# Antibody variants against a putative pterin-4-alpha-carbinolamine dehydratase

Our target is a putative pterin-4-alpha-carbinolamine dehydratase: MMSLTEKKCVPCEGGVPTIQGQEIENYTCQLKSKWTVVEEKLLRREFTFPDFVTALAFVNKVGAIAEEEGHHPDLHLSYGKVVVELWTHAIQGLSENDFIVAAKIDALGF

We start from this antibody Fv: VH: QVQLVQSGAEVKKPGASVKVSCKAFGYNFTIAEIHWVRQAPGQGLEWVGWINPNNGNTNYAQKFQGRVTMTRDTSISTAYMELSRLRSDDTAVYYCARTQRDSTVLDIWGQGTMVTVSS VL: DIQMTQSPSSVSASVGDRVTIACRASESISNRLNWYQQRPGKAPQLLIYAASRLASGVPSRFSGSGSGTDFTLTINSLQPEDFATYYCQQKTKGSYTFGGGTKLEIK

Structure prediction before any mutation:
Amino acid sequence: MMSLTEKKCVPCEGGVPTIQGQEIENYTCQLKSKWTVVEEKLLRREFTFPDFVTALAFVNKVGAIAEEEGHHPDLHLSYGKVVVELWTHAIQGLSENDFIVAAKIDALGF
Amino acid sequence: QVQLVQSGAEVKKPGASVKVSCKAFGYNFTIAEIHWVRQAPGQGLEWVGWINPNNGNTNYAQKFQGRVTMTRDTSISTAYMELSRLRSDDTAVYYCARTQRDSTVLDIWGQGTMVTVSS
Amino acid sequence: DIQMTQSPSSVSASVGDRVTIACRASESISNRLNWYQQRPGKAPQLLIYAASRLASGVPSRFSGSGSGTDFTLTINSLQPEDFATYYCQQKTKGSYTFGGGTKLEIK
Repeated sequence: MMSLTEKKCVPCEGGVPTIQGQEIENYTCQLKSKWTVVEEKLLRREFTFPDFVTALAFVNKVGAIAEEEGHHPDLHLSYGKVVVELWTHAIQGLSENDFIVAAKIDALGF
Repeated sequence: QVQLVQSGAEVKKPGASVKVSCKAFGYNFTIAEIHWVRQAPGQGLEWVGWINPNNGNTNYAQKFQGRVTMTRDTSISTAYMELSRLRSDDTAVYYCARTQRDSTVLDIWGQGTMVTVSS
Repeated sequence: DIQMTQSPSSVSASVGDRVTIACRASESISNRLNWYQQRPGKAPQLLIYAASRLASGVPSRFSGSGSGTDFTLTINSLQPEDFATYYCQQKTKGSYTFGGGTKLEIK
């Protein structure tokens, strides 16, 4: 069974059910970091940094992951802080892609 | 029911402009891109460009740069495509179609608008 | 821009036949290749996405395969409603590219 970081995001075209309930737990237990699950609809994690340039560098690394996977988070950059939010617009909730990208962000080591 | 409904057929002379509308129903208009694709009679599909209805940003195929303008009116959930300096080879059916964030497909298509350019 | 080449441009076949349609990308697009069916006078409809995944409501006689640059659409046991034009499509950097189409005609 492949780990989340070994998986590739697959476009989530309409009609695919959202990940809910126990299935969320099955995915979050595979993540190396604590991501907040908000209303069973999105993943959120806050990252802190000593300065703006370090936070911006992290944003660019997350951006590279997102472009490679074709699945993009919302990124909120401020001085010394980045909030990352992951959810799937096509289904208005969580898909496996959200957890794949979260795991790959965790693998950056921040 | 999610659907896109386009304005009616247009007949234009060379050198004129045409503005086609595309009204969205059954979803939040601002969360999905609107793409325009045309098809000349007996020919294949040709991508024209897209608009982000949330912020109005556009991206046009190189072939149409300088002749096409895409706009939207979020208050009536409507996207527009205007093509100027028309010539006979612009005769085509013009479709609007929707793609959602991180999707690679055009999942909902309008019925098409025939634009005929003849002298 | 990535160019998409479809072959053949047309094919004649009978109900019950098996038909294979090819699509080639000018550079690798991984599995990000979609297929559409367009019946005469109608807008295109999504048939297959991510190279091999059937869209909702699409009969199992349709299948897709391929990765990288070379992709195929296969229709097993053709039905009368399958006589249409088929397009492959990819998206990179916000731009869409379609293949030239394959018209499937009744023999």

Every structure and binding outcome here is a computed prediction rather than a measurement.

## 1. H:T99S and H:Q100Y

In this variant, H:T99S and H:Q100Y make the binder stickier toward the target, as predicted. H: and L: mark the antibody's heavy and light chains, each numbered sequentially, and target residues have no prefix.

Both mutations sit in CDR-H3. H:Gln100 rests against Ala90, while tyrosine reaches His89 too, plausibly because its ring offers a broader surface. Position H:99 makes no lasting contact either way, though we cannot separate its contribution. Despite losing contacts with Gly70 and Glu68 elsewhere, this becomes the current lead.

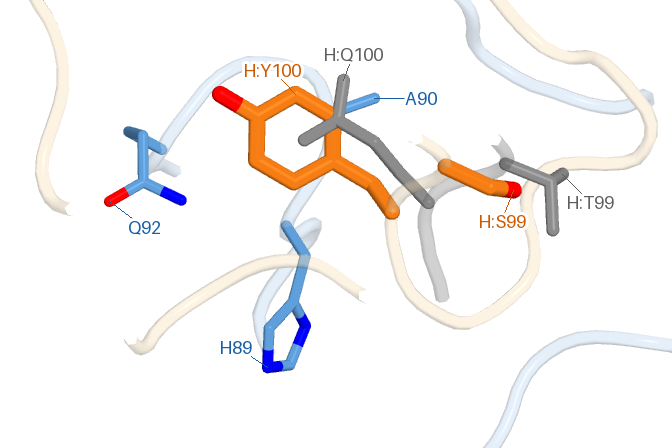
H:Q100Y and H:T99S near His89, Ala90 and Gln92, with old side chains gray, new ones orange and target residues blue. Dashes in these pictures mark polar contacts in a single prediction; a bond that most other predictions lack is treated as absent in the text.

## 2. H:D102N and L:Y49K

What H:D102N and L:Y49K do to predicted binding is weaken it sharply. In the current lead, H:Asp102 of CDR-H3 lies against His71 and hydrogen-bonds to His72, while framework residue L:Tyr49 leans on Glu13. The variant cannot be placed reliably, so we can only suspect the missing charge or the missing ring.

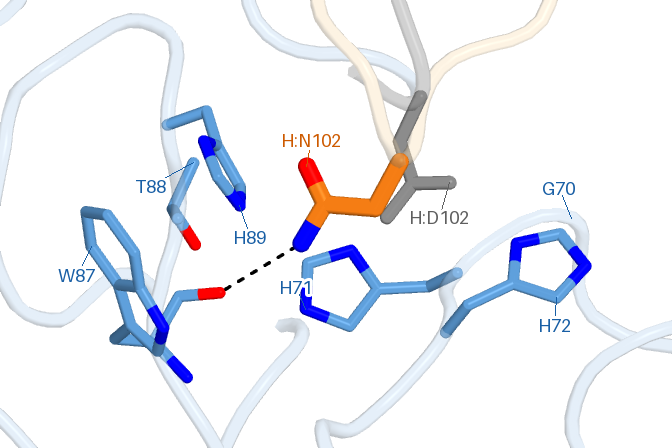
H:D102N beside Gly70, His71 and His72.

## 3. H:R101G and H:V105Y

Now take H:R101G with H:V105Y, both in CDR-H3. The predicted call is greatly reduced binding. H:Arg101 normally forms a salt bridge with Asp74 and touches His89, and H:Val105 meets Glu13. No trustworthy complex emerges. Glycine cannot make that bridge, but the bulkier tyrosine may also be a problem.

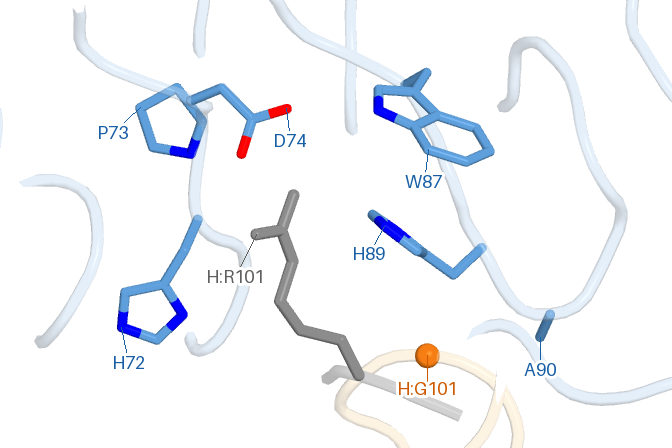
H:R101G, overlaid on the earlier pose, near Asp74 and His89.

## 4. H:I31D and H:V105S

With H:I31D and H:V105S introduced, computed affinity holds about steady. In CDR-H1, H:Ile31 sits against Gln92, which the aspartate only grazes. H:Ser105 trades valine's packing against Glu13 for a hydrogen bond, while H:Asp107 now lies near that same negative charge. The gains and losses may cancel, and we keep neither mutation.

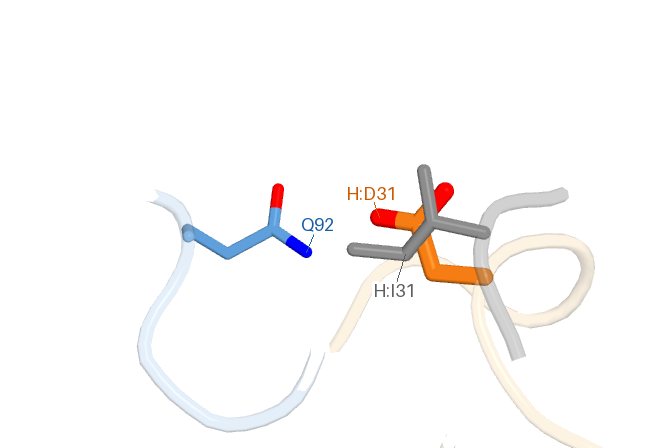
H:I31D beside Gln92.

## 5. H:I31D and H:V105M

For H:I31D paired with H:V105M, the direction of predicted binding is upward. Both new residues preserve the old packing, against Gln92 and Glu13 respectively. H:Asp102 regains Gly70, and L:Arg32 again bonds to the Glu68 backbone. Glu13 gains a hydrogen bond from the L:Ser56 backbone and loses one from H:Ser103.

Only H:105 differs from the previous variant, so methionine outperforms serine here, perhaps because its flexible, nonpolar chain lets the neighbors settle. Both mutations enter the current lead.

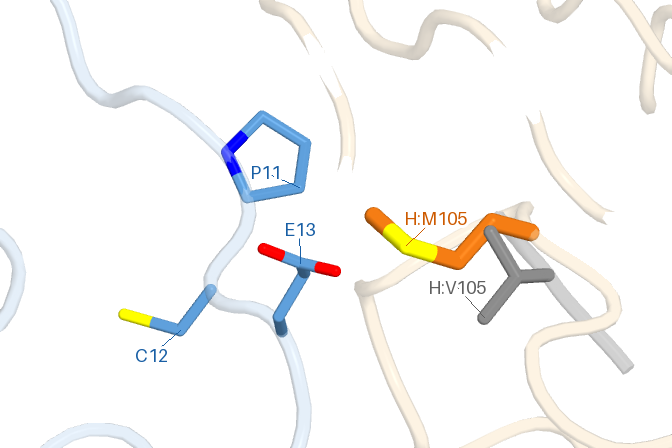
H:V105M near Pro11, Cys12 and Glu13.

## 6. H:Y100N and H:D107T

Following H:Y100N and H:D107T, the antibody is expected to bind far less tightly. H:Tyr100 covers His89 and Ala90, whereas H:Asp107, also in CDR-H3, merely brushes Gly14. Losing the ring seems the likelier cause, but the variant's placement is too uncertain to check.

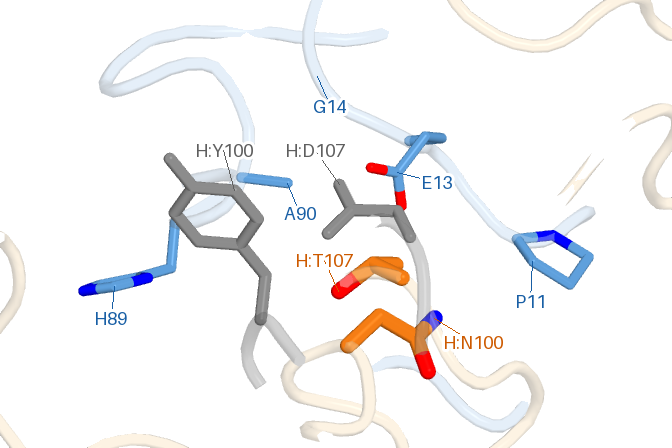
H:Y100N and H:D107T with Gly14, His89 and Ala90.

## 7. L:S30R and L:A55R

Here L:S30R and L:A55R render the modelled binder stickier. L:Ser30 in CDR-L1 has no stable partner, but arginine lies along Glu68, forms a salt bridge with it and bonds to its backbone. A long, positive side chain suits that acidic helix.

In CDR-L2, L:55 only skims Glu13 before and after, although L:Tyr49 gains a hydrogen bond to that glutamate. The contacts point toward L:Arg30 without isolating it, and both arginines join the current lead.

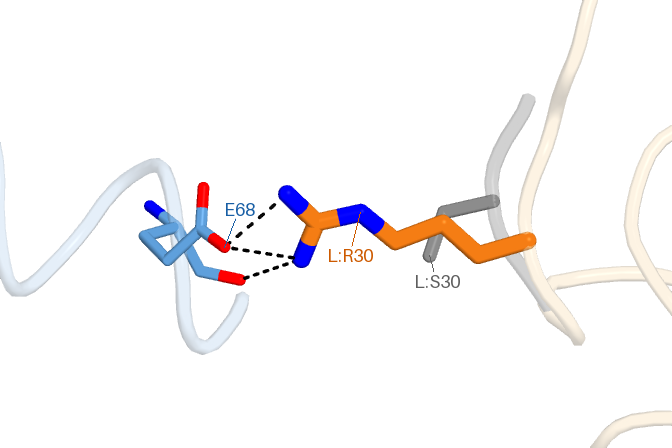
L:S30R beside Glu68.

## 8. H:Y100D and L:R32N

The predicted effect of H:Y100D and L:R32N is to weaken binding severely. We give up the ring against His89 and Ala90, along with the CDR-L1 arginine that bonds to the backbone of Glu67 and Glu68. The replacements may be too short for these jobs, though we have no dependable structure to show it.

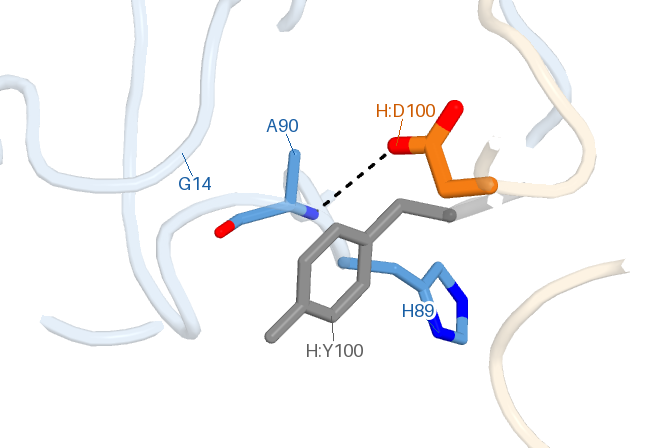
H:Y100D near Gly14, His89 and Ala90.

## 9. L:Y49R and L:L54R

Consider L:Y49R with L:L54R, where the predicted call is reduced binding. Tyrosine lies against Glu13 and hydrogen-bonds to it. Arginine keeps the packing, makes a salt bridge and reaches the Pro11 backbone. L:54 in CDR-L2 stays marginal, and L:Ser56 loses a hydrogen bond to Glu13.

The contacts do not fully explain the drop, so a new salt bridge is no guarantee of improvement. The current lead stands.

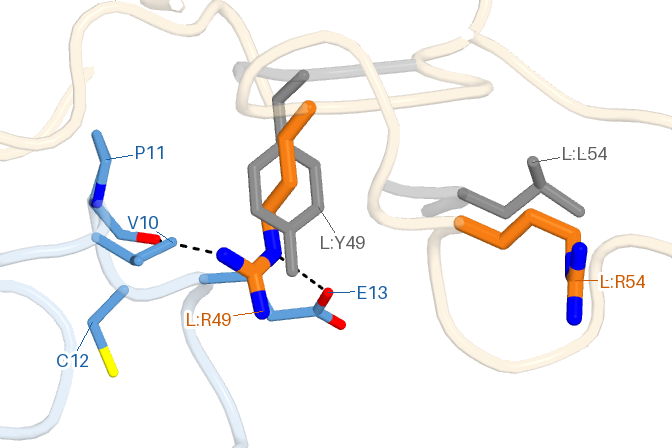
L:Y49R and L:L54R near Pro11 and Glu13.

## 10. H:D102T and H:S103F

With H:D102T and H:S103F in place, computed affinity falls steeply. H:Asp102 fits against Gly70 and His71 and bonds to His72, while H:Ser103 hardly reaches Pro11 and Cys12. No convincing arrangement results. Branched threonine may spoil the hydrogen bonds, or phenylalanine may crowd the loop.

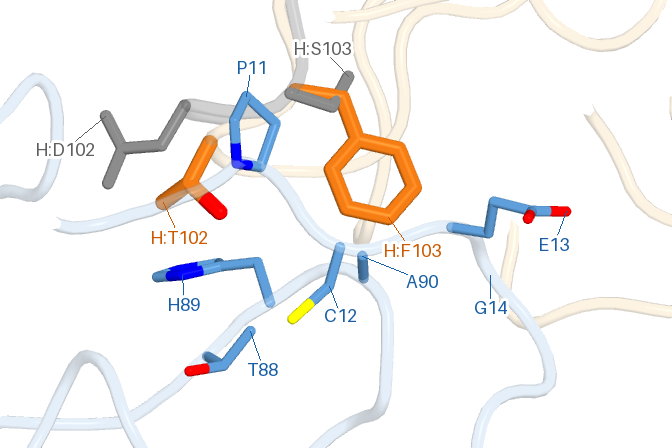
H:D102T and H:S103F, overlaid on the earlier pose, near Pro11, Cys12 and His89.

## 11. H:M105L and L:Y49I

For H:M105L and L:Y49I, predicted binding heads far downward. In the current lead H:Met105 only grazes Pro11 and Cys12, whereas leucine presses against Pro11 and Glu13. L:Ile49 still touches Glu13 but has no hydroxyl to bond with it, and L:Ser56 loses a bond there too. L:Arg55 gains a salt bridge to Glu13, which apparently does not compensate.

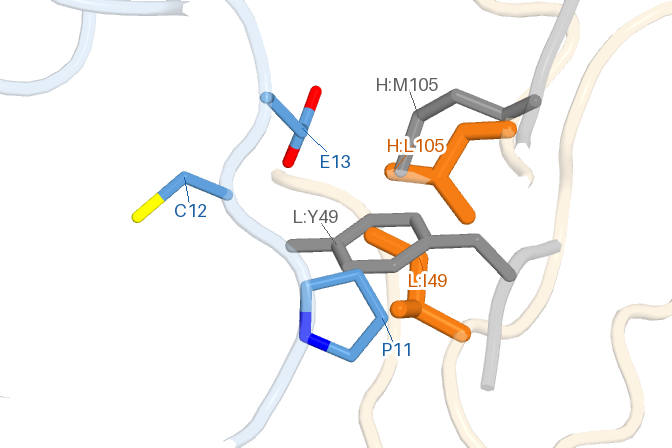
L:Y49I and H:M105L around Pro11, Cys12 and Glu13.

## 12. H:S103G and L:S56G

After H:S103G and L:S56G, we expect much looser binding. H:Ser103 makes little contact, but L:Ser56 in CDR-L2 holds Glu13 through both backbone and side chain. Glycine removes the hydroxyls and may make both loops floppier. That remains an inference, since the variant's binding mode is unresolved.

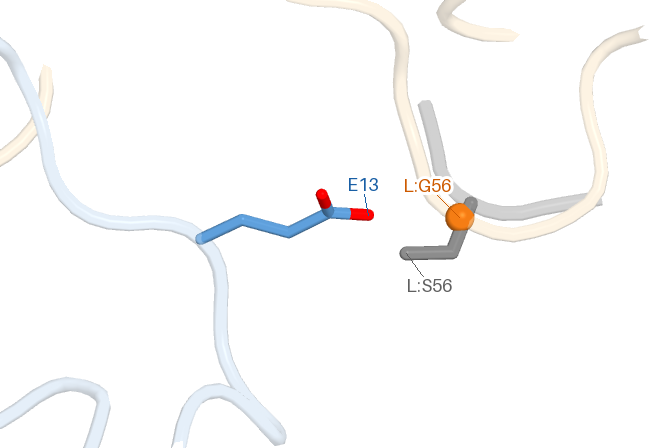
L:S56G beside Glu13.

## 13. H:M105W and L:R32Q

Together, H:M105W and L:R32Q leave the modelled binder far less sticky. Tryptophan settles against Pro11 and Cys12, which methionine only brushes. Glutamine, however, loses arginine's bonds to the Glu67 and Glu68 backbone and finds no substitute. H:Asp102 also trades its Gly70 contact for a bond to His71. The lost grip on the helix is a plausible cause, though tryptophan's bulk may contribute.

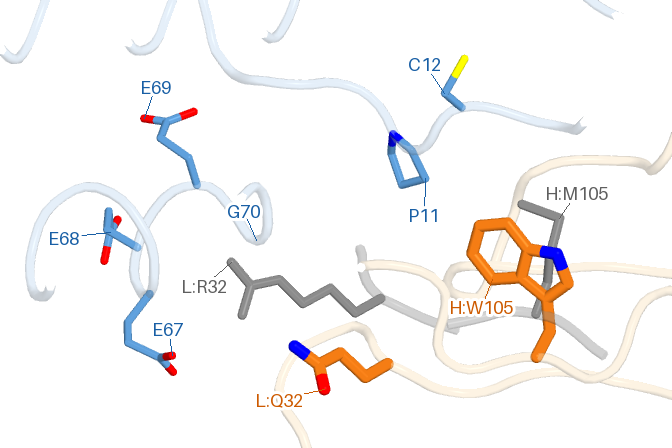
H:M105W and L:R32Q with Pro11, Cys12, Glu67 and Glu68.

## 14. H:D102E and L:R53K

What H:D102E and L:R53K do to computed binding is weaken it greatly. Both preserve charge. Glutamate keeps the His72 hydrogen bonds, with its packing shifted from Gly70 and His71 to His71 and His72. In CDR-L2, lysine touches Val10 as arginine does, and elsewhere H:Tyr100 picks up Gly14. These small shifts do not explain so large a loss.

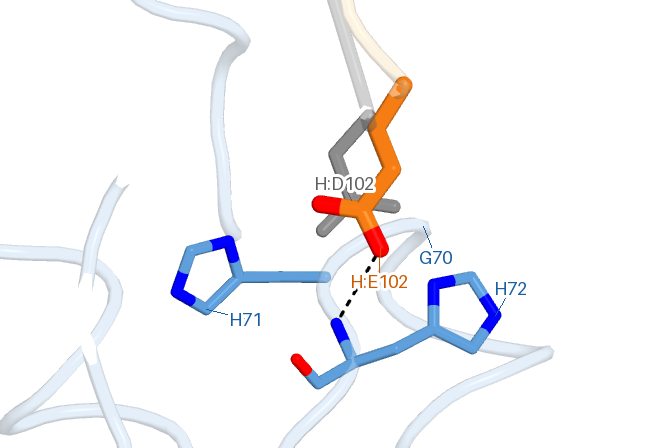
H:D102E beside Gly70, His71 and His72.

## 15. H:D102S and L:L54I

Turning to H:D102S with L:L54I, the prediction is much reduced binding. L:Leu54 scarcely meets Glu13, so suspicion falls on H:102, where serine lacks aspartate's charge and reach toward His72. The complex is too uncertain for us to read new contacts.

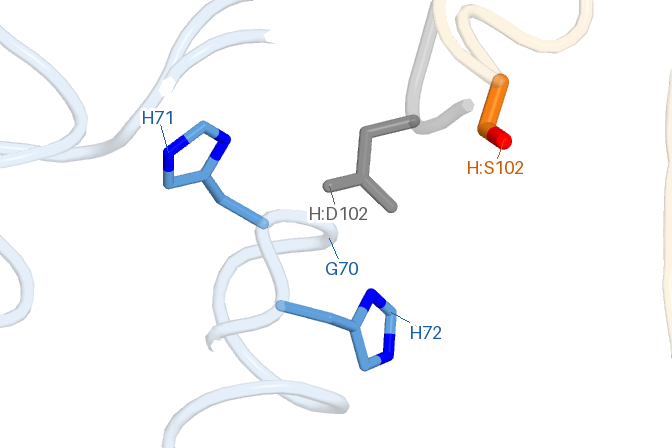
H:D102S, overlaid on the earlier pose, with Gly70, His71 and His72.

## 16. H:D102I and L:R32S

With H:D102I and L:R32S introduced, predicted affinity drops a long way. Isoleucine's side chain cannot hydrogen-bond to His72, and serine is probably too short to reach the Glu67 and Glu68 backbone. Either loss could matter, and no reliable placement helps us decide.

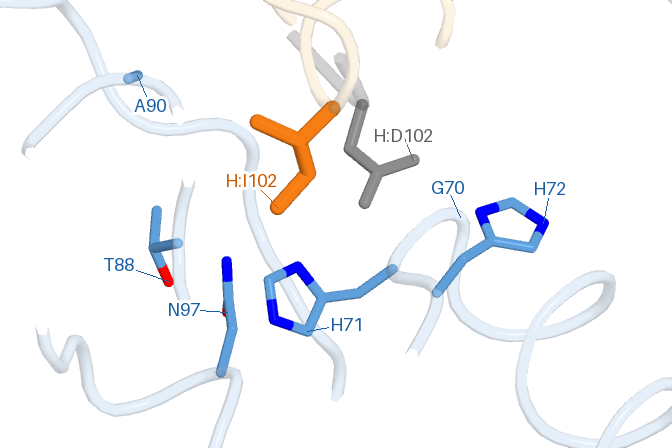
H:D102I near Gly70, His71 and His72.

## What this target wants from a binder

The best design overall is variant 7: VH: QVQLVQSGAEVKKPGASVKVSCKAFGYNFTDAEIHWVRQAPGQGLEWVGWINPNNGNTNYAQKFQGRVTMTRDTSISTAYMELSRLRSDDTAVYYCARSYRDSTMLDIWGQGTMVTVSS VL: DIQMTQSPSSVSASVGDRVTIACRASESIRNRLNWYQQRPGKAPQLLIYAASRLRSGVPSRFSGSGSGTDFTLTINSLQPEDFATYYCQQKTKGSYTFGGGTKLEIK

It carries H:I31D, H:T99S, H:Q100Y, H:V105M, L:S30R and L:A55R. It is predicted to bind far better than the start, with moderate confidence in the interface.

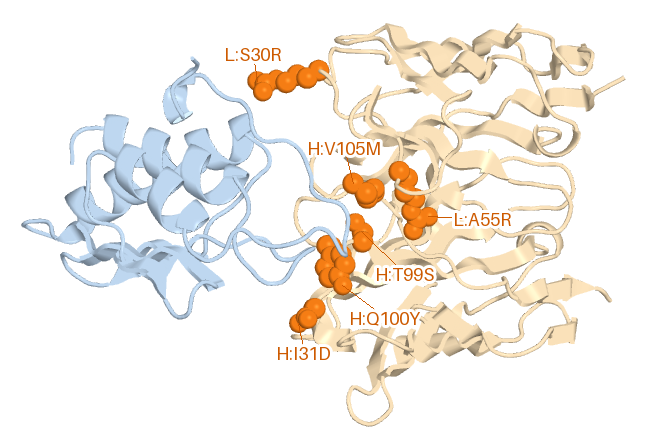
The whole final complex, with the target pale blue, the binder pale orange and side chains that differ from the start as orange spheres.

In CDR-H3, the predictions favor tyrosine at H:100 against His89 and Ala90, arginine at H:101 for Asp74, and aspartate at H:102 along Gly70 to His72. Methionine is preferred to serine at H:105. On the light chain, they favor arginines at L:30 and L:32 facing the acidic helix, and hydroxyl-bearing L:Tyr49 and L:Ser56 around Glu13. H:Asp31 and L:Arg53 add packing against Gln92 and Val10.

Because the mutations come in pairs, most of these preferences are inferences. Still, the predictions argue against shrinking H:Tyr100, H:Arg101 or L:Arg32, against exchanging L:Tyr49 even for a positive charge, and against replacing H:Asp102 even with glutamate.